User: The target is a glyoxalase/fosfomycin resistance/dioxygenase domain-containing protein from a Chloroflexia bacterium.

Its sequence is: MKQFHHIGLPAENQETPIDGEFWVEGGKLWLTNPDHHPQRVEWLRYAPGHDRDPRFRDHPHICYEVDDIHTAVEGKTIVRPIGDMGDPPFALAAFTGEDGILVEYIQVTGKRRWFDAPLEG

The starting 79-residue minibinder is: SLRRLVRRLLYLLDRLDGYLDFIDFLAREYEKAKADPQATEEEIQEIADRINENLEKAQETAKQIGEAIQAIEEEIASL

Predicted starting complex, target first:
């Protein structure tokens, strides 16, 4: 199963907060929740002093939710390898480069659906 | 005027919606082409190039939305 999840758009102004953003310590950035955007946009605003990877952090991306992230990335150019998403983790995530498109895959592993959701038991 | 600034913001939001809807369509066409044994690598790459072009347009429109919001905030502050 492969299902469209969100479009990630890096904010051009790193100093102006975005409505509905919340801090994600692991990535040193503020994010928004695509569930709250009618076109499923995730805004990304990186904090000053983070290490930027132009292949990853300067470019828009398309994210798909998948059942098996290892199968999803098999044979593809890896931009960011499979790793935990969130603290505590609620998903696995990876980024690939496919025909010049920056693609994200996520595999949900917990009950929480996004970084801003309450932790649940 | 404040009314005109708000109209511009609404126009930009509608335009962003259009780019995002078109990207969704192109992403579906891209997946169809990759699954089609008769599709050429050139056909697949052309769809991917269109996806990237529209992602860039969406990002530029989002920048303009941010600028439009800031202009509205400045106008309100000047009253």
């Amino acid at each position: 199963m492969k299902q469209f999840h969100h479009i990630g758009l890096p904010a051009e102004n790193q100093e102006t907060p975005i409505d509905g953003e919340f801090w994600v310590e692991g990535g040193k950035l503020w994010l928004t929740n695509p569930d709250h955007h009618p076109q499923r946009v995730e805004w990304l605003r990186y904090a000053p002093g983070h290490d930027r990877d132009p292949r990853f952090r300067d470019h828009p991306h398309i994210c798909y939710e998948v059942d098996d992230i290892h199968t999803a990335v098999e044979g593809k150019t890896i931009v960011r390898p499979i790793g935990d998403m969130g603290d505590p983790p609620f998903a696995l995530a990876a980024f690939t480069g496919e025909d010049g498109i920056l693609v994200e895959y996520i595999q949900v592993t917990g009950k929480r659906r996004w970084f801003d959701a309450p932790l649940e038991g | 005027s404040l009314r005109r600034l708000v109209r511009r913001l609404l126009y930009l939001l509608d335009r962003l919606d259009g780019y995002l809807d078109f990207i969704d369509f192109l992403a579906r066409e891209y997946e169809k082409a990759k699954a089609d044994p008769q599709a050429t690598e050139e056909e697949i790459q052309e769809i991917a190039d269109r996806i990237n072009e529209n992602l860039e347009k969406a990002q530029e429109t989002a920048k303009q939305i941010g600028e439009a919001i800031q202009a509205i905030e400045e106008e309100i502050a000047s009253l």

What site does the binder cover?

Expert: Its two helices lie across target strands and neighbouring loops. The target offers nonpolar side chains there, including Ile7, Val41, Trp43, Pro60, Ile62 and Ile101, alongside polar ones such as Lys2, Gln39, Glu98 and Asp99. All the complexes are computed models, so the binding outcomes drawn from them are predictions, not measurements. Each mutant is compared with the baseline, the best design so far.

User: What happens on changing the binder's isoleucine 44 to leucine?

Expert: The modelled interaction stays about the same, so the baseline stands. Either side chain at this spot in helix 2 only grazes the target's Asp99. The binder's Asn52 loses contact with target Ile101, at no evident cost.

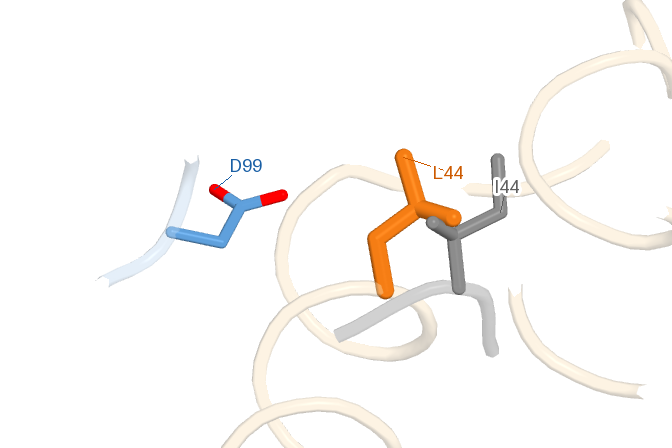
Isoleucine 44 to leucine beside target Asp99, with the old side chain gray, the new one orange and target residues blue. Dashes in these pictures mark polar contacts in a single prediction; only those that persist from model to model count as bonds in the text.

User: And alanine 48 to glycine?

Expert: That weakens the modelled interaction, and alanine stays. Ala48, in helix 2, rests against the target's Ile101, whereas the mutant cannot be placed reliably on the target. Glycine removes the contacting methyl group and makes a helix more flexible, either of which could contribute.

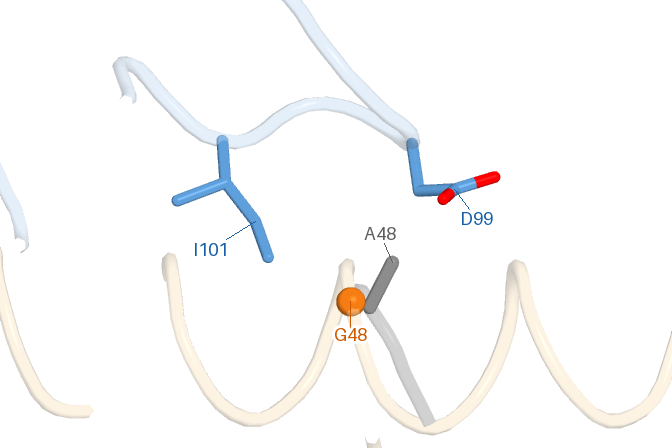
Alanine 48 to glycine, with target Asp99 and Ile101.

User: What about leucine 55 to glutamine?

Expert: The modelled interaction gets weaker, so the edit is dropped. From helix 2, Leu55 meets the target's Pro60 and Ile62. The mutant has no dependable bound arrangement to inspect, but a polar amide is probably a poor match for that nonpolar patch.

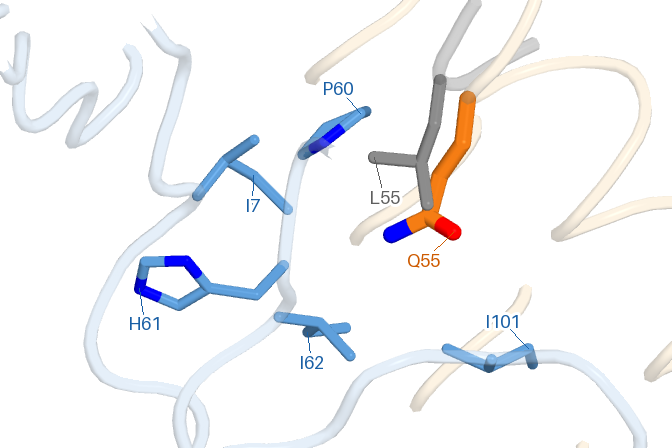
Leucine 55 to glutamine among target Ile7, Pro60, Ile62 and Ile101.

User: How does aspartate 17 to serine fare?

Expert: It leaves the modelled interaction essentially unchanged and is not carried forward. Asp17, in helix 1, just brushes the target's Gln39, while serine forms a hydrogen bond to it. Such a bond may bring little net gain because both partners could otherwise bond with water.

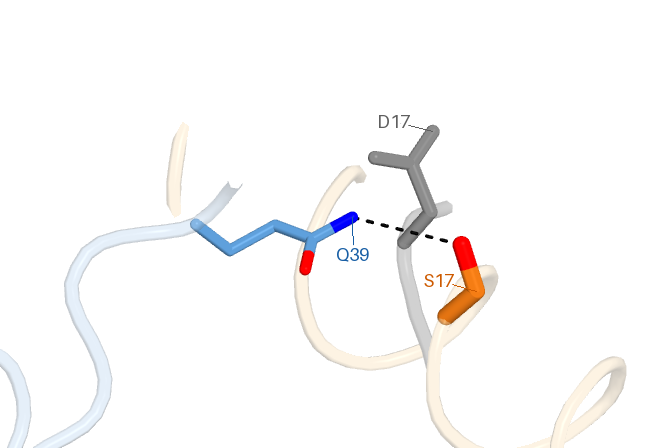
Aspartate 17 to serine next to target Gln39.

User: What does alanine 48 to isoleucine do?

Expert: The modelled interaction weakens, and the baseline keeps alanine. Where Ala48 sits against target Ile101, the isoleucine mutant has no trustworthy fit. Taken with glycine, this suggests a space that suits a methyl group but cannot take a bulky, branched side chain.

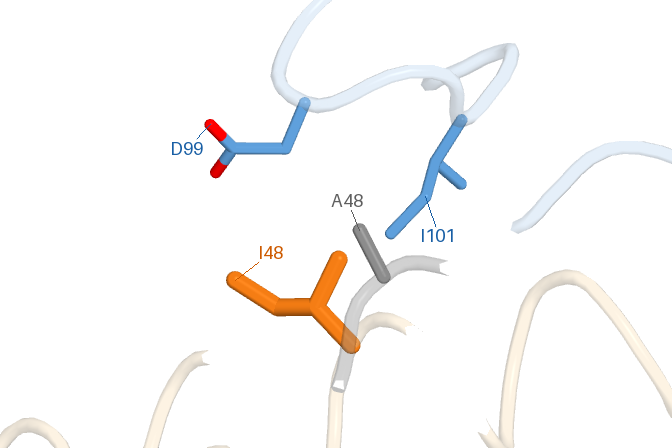
Alanine 48 to isoleucine, with target Asp99 and Ile101.

User: And glutamine 45 to glutamate?

Expert: There is no appreciable change in the modelled interaction, so glutamine remains. Gln45, in helix 2, hydrogen-bonds to the backbone of target Asp99, while glutamate makes no lasting contact. Elsewhere, binder Lys34 gains a salt bridge to Asp99, and binder Asn52 loses contact with target Ile101. The gain and losses may offset each other.

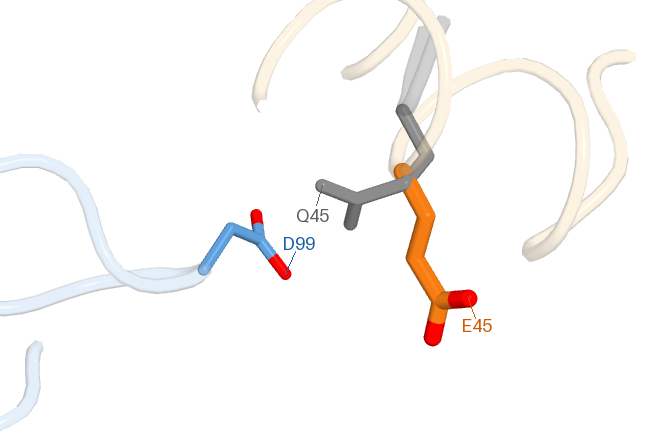
Glutamine 45 to glutamate near target Asp99.

User: What comes of glutamine 59 to phenylalanine?

Expert: The modelled interaction gets much stronger, and this mutant becomes the baseline. Gln59, in helix 2, touches target Pro60 and hydrogen-bonds to the backbone of target Pro10. Phenylalanine gives up that bond and lies against the target's Pro10, Asp58 and Pro60. Aromatic rings pair well with proline rings, which plausibly explains part of the gain.

Helix 1 also engages further: binder Asp24 and Arg28 reach target Phe4, and binder Ala27 forms a backbone hydrogen bond with target Tyr64. The benefit may therefore extend well beyond the edited position.

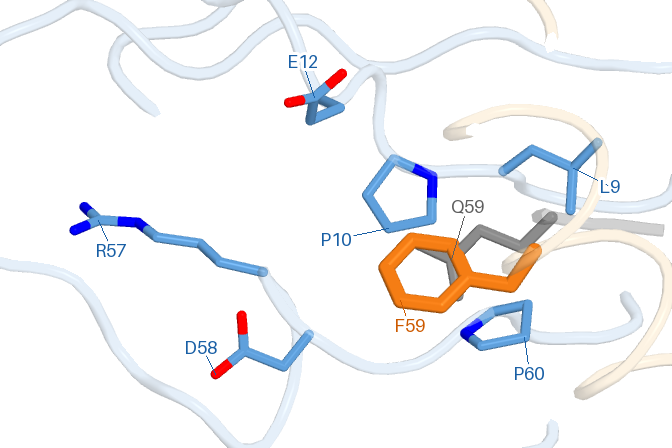
Glutamine 59 to phenylalanine among target Pro10, Glu12, Asp58 and Pro60.

User: On this baseline, what does isoleucine 44 to leucine do?

Expert: Here the modelled interaction becomes much weaker, so isoleucine is retained. Ile44 still only skims target Asp99, yet the mutant has no reliable placement. The contacts do not explain this. An edit that is neutral in one design need not be neutral in another.

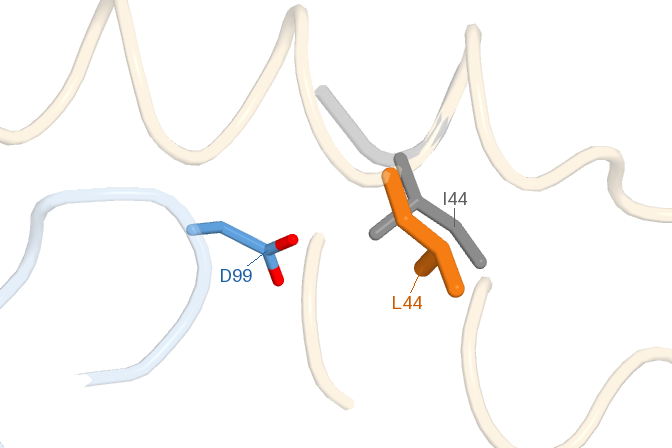
Isoleucine 44 to leucine near target Asp99, with the mutant overlaid on the baseline's pose.

User: How about glycine 66 to tryptophan?

Expert: This strengthens the modelled interaction, and the edit joins Phe59 in the baseline. Gly66, in helix 2, has no persistent contact, but tryptophan reaches the target's Ala11, Gln14, Ile18 and Trp43. Its broad ring probably helps by covering surface that glycine leaves open. Binder Phe59 also picks up target Glu12, and binder Glu67 hydrogen-bonds to target Asn13.

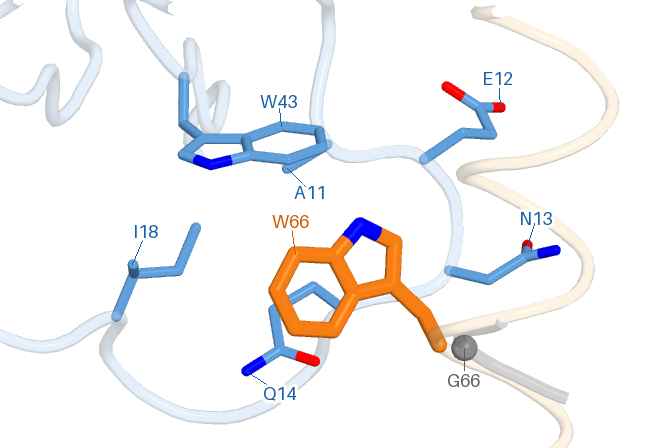
Glycine 66 to tryptophan, with target Ala11, Gln14, Ile18 and Trp43.

User: And asparagine 52 to aspartate?

Expert: The modelled interaction weakens sharply, so asparagine stays. Asn52, in helix 2, hydrogen-bonds to the backbone of target Gly100 and leans on Ile101 beside it. The mutant's position on the target is uncertain. Aspartate has nearly the same shape, but its side chain cannot donate a hydrogen bond, and it brings negative charge near the target's Glu98 and Asp99. Either could be responsible.

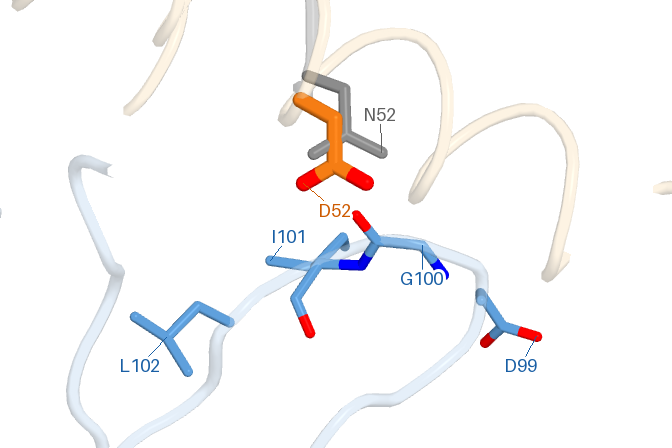
Asparagine 52 to aspartate by target Asp99, Gly100 and Ile101, with the mutant overlaid on the baseline's pose.

User: What happens with alanine 27 to valine?

Expert: A stronger modelled interaction results, and valine enters the baseline. Ala27, in helix 1, touches target Phe4 and has a backbone hydrogen bond with target Tyr64. Valine nestles against the target's Phe4, Ile62 and Tyr64, probably filling this hydrophobic patch more fully. The gain comes even though that hydrogen bond no longer appears, and binder Asp24 and Glu31 lose their packing against target Phe4 and Lys2, respectively.

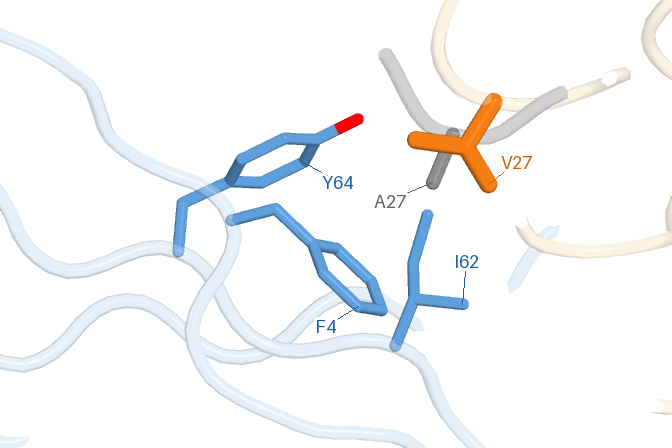
Alanine 27 to valine among target Phe4, Ile62 and Tyr64.

User: What about leucine 20 to histidine?

Expert: The modelled interaction gets much weaker, and leucine is kept. Leu20, in helix 1, fits against the target's Ile7, Gln39 and Val41. Histidine touches target Phe4 and Ile7 instead, and the binder shifts.

Binder Leu13 and Leu16 now meet target Gln39, and binder Asp24 bonds to target Tyr64. However, the binder's Leu16, Asp21 and Ile23 lose their respective contacts with the target's Trp43, Gln39 and Ile7. A flat, more polar ring seems unable to seat the helix as leucine does.

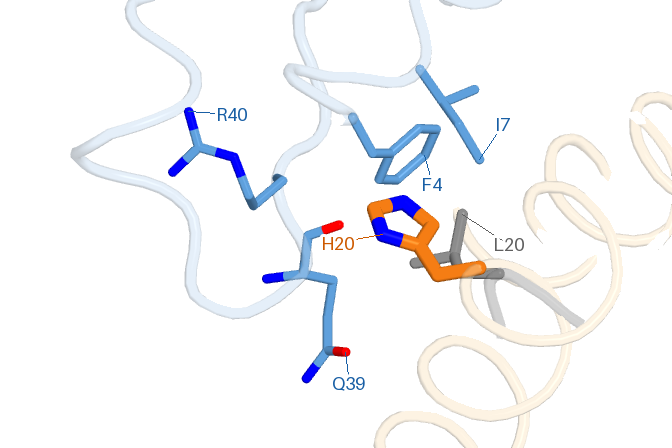
Leucine 20 to histidine near target Phe4, Ile7 and Gln39, with the baseline binder overlaid on the mutant's pose.

User: And alanine 48 to glutamate?

Expert: It greatly weakens the modelled interaction, leaving the baseline as it is. No convincing complex emerges for the mutant. Glutamate would put a long, charged side chain where alanine meets target Ile101, close to the acidic Glu98 and Asp99, so crowding and repulsion are both plausible.

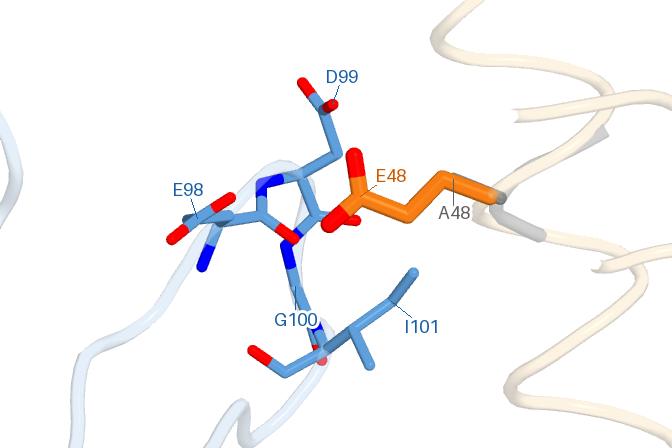
Alanine 48 to glutamate by target Glu98, Asp99 and Ile101, with the mutant overlaid on the baseline's pose.

User: How does leucine 55 to tryptophan turn out?

Expert: The modelled interaction is far weaker, and the edit is set aside. Leucine fits against target Pro60 and Ile62, while the tryptophan mutant cannot be positioned with confidence. The ring is probably too large. Together with glutamine, this suggests that the position needs both nonpolar character and moderate size.

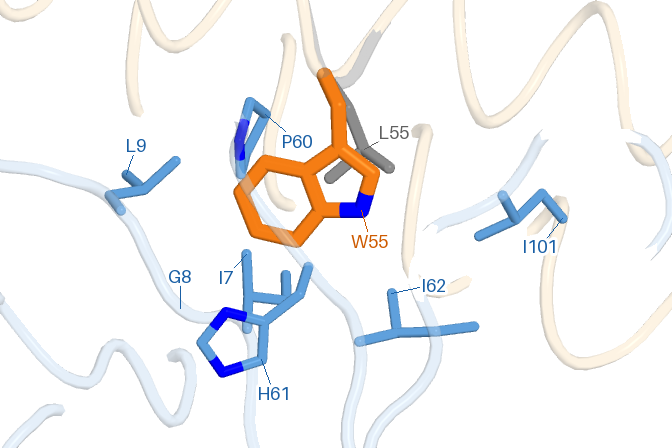
Leucine 55 to tryptophan among target Ile7, Pro60 and Ile62, with the mutant overlaid on the baseline's pose.

User: What does alanine 62 to valine do?

Expert: That makes the modelled interaction much weaker, so alanine remains. Ala62, in helix 2, lies against target Trp43. Valine keeps that contact and adds target Leu9, but the binder's Leu16, Phe59 and Trp66 lose touch with the target's Trp43, Glu12 and Gln14, respectively. The extra bulk may act as a wedge, holding other side chains away from their partners.

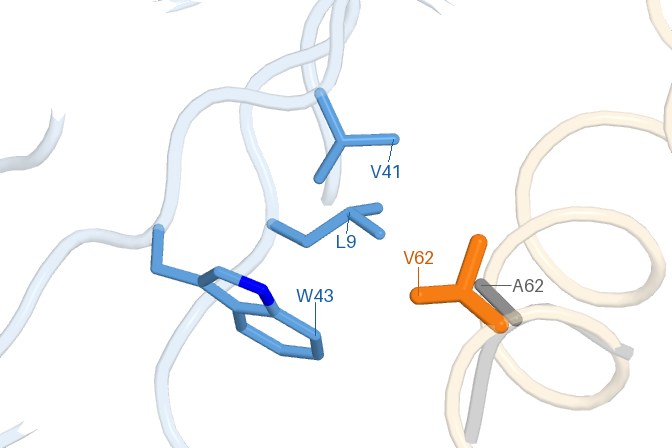
Alanine 62 to valine near target Leu9, Val41 and Trp43, with the baseline binder overlaid on the mutant's pose.

User: And leucine 20 to tyrosine?

Expert: The modelled interaction weakens greatly, and the baseline keeps leucine. Tyrosine retains the target's Ile7 and Gln39, trades Val41 for Phe4, and hydrogen-bonds to the Gln39 backbone, but the binder moves. Its Leu16 switches from target Trp43 to Gln39, and its Asp17 and Asp21 lose their hydrogen bonds with Gln39.

New contacts from binder Leu55 to target Ile7 and binder Phe59 to target Leu9 do not compensate. As with histidine, a ring here appears to push the binder out of a better fit.

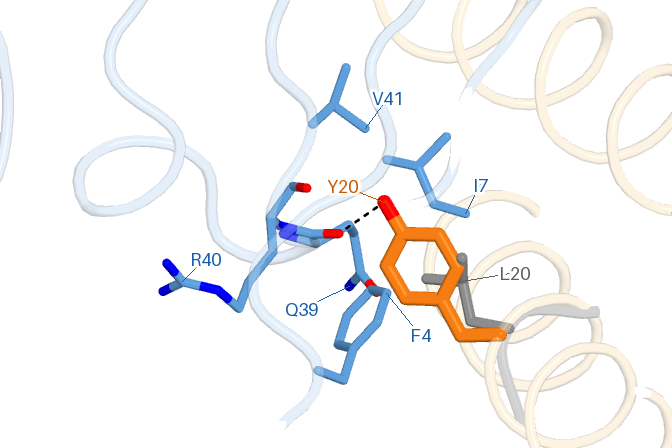
Leucine 20 to tyrosine near target Phe4, Ile7, Gln39 and Val41, with the baseline binder overlaid on the mutant's pose.

User: What about aspartate 24 to isoleucine?

Expert: The modelled interaction gets stronger, making this mutant the baseline. Asp24, in helix 1, makes only glancing contact with target Phe4, whereas isoleucine settles against both Phe4 and the target's Gln39. A hydrocarbon side chain probably suits the aromatic ring better than a carboxylate, which is costly to remove from water.

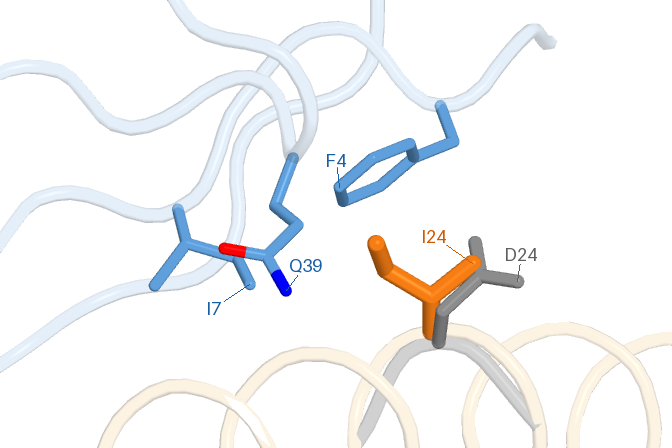
Aspartate 24 to isoleucine, with target Phe4, Ile7 and Gln39.

User: Which design is best overall?

Expert: It is the one combining glutamine 59 to phenylalanine, glycine 66 to tryptophan, alanine 27 to valine and aspartate 24 to isoleucine. Its modelled interaction is much stronger than the starting design's, and its interface is predicted with confidence.

Its sequence is: SLRRLVRRLLYLLDRLDGYLDFIIFLVREYEKAKADPQATEEEIQEIADRINENLEKAFETAKQIWEAIQAIEEEIASL

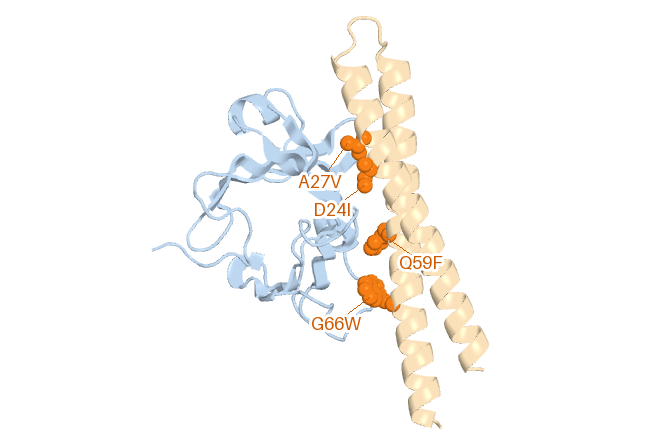
The whole final complex, with the target pale blue, the binder pale orange and side chains that differ from the start as orange spheres.

User: What does this target want from a binder?

Expert: The predictions favor nonpolar side chains sized to the available space. On binder helix 2, that means phenylalanine at 59 against target Pro10 and Pro60, and tryptophan at 66 by target Ile18 and Trp43. On helix 1, they favor isoleucine at 24 by target Phe4 and valine at 27 against target Ile62 and Tyr64.

They also favor keeping the binder's leucines at 20 and 55, its small alanines at 48 and 62, and Asn52 with its bond to the target backbone. Binder Tyr30, Glu31 and Lys34 make polar contacts with target Asp99, Lys2 and Glu98, respectively, though no edit tests their value.

The predictions argue against rings at binder position 20, a polar or oversized side chain at 55, added bulk at 48 or 62, glycine at 48, and negative charge at 48 or 52. They also favor keeping Ile44 once Phe59 is present. An added contact is not enough in itself, since the modelled interaction can weaken when it comes at the expense of the surrounding fit.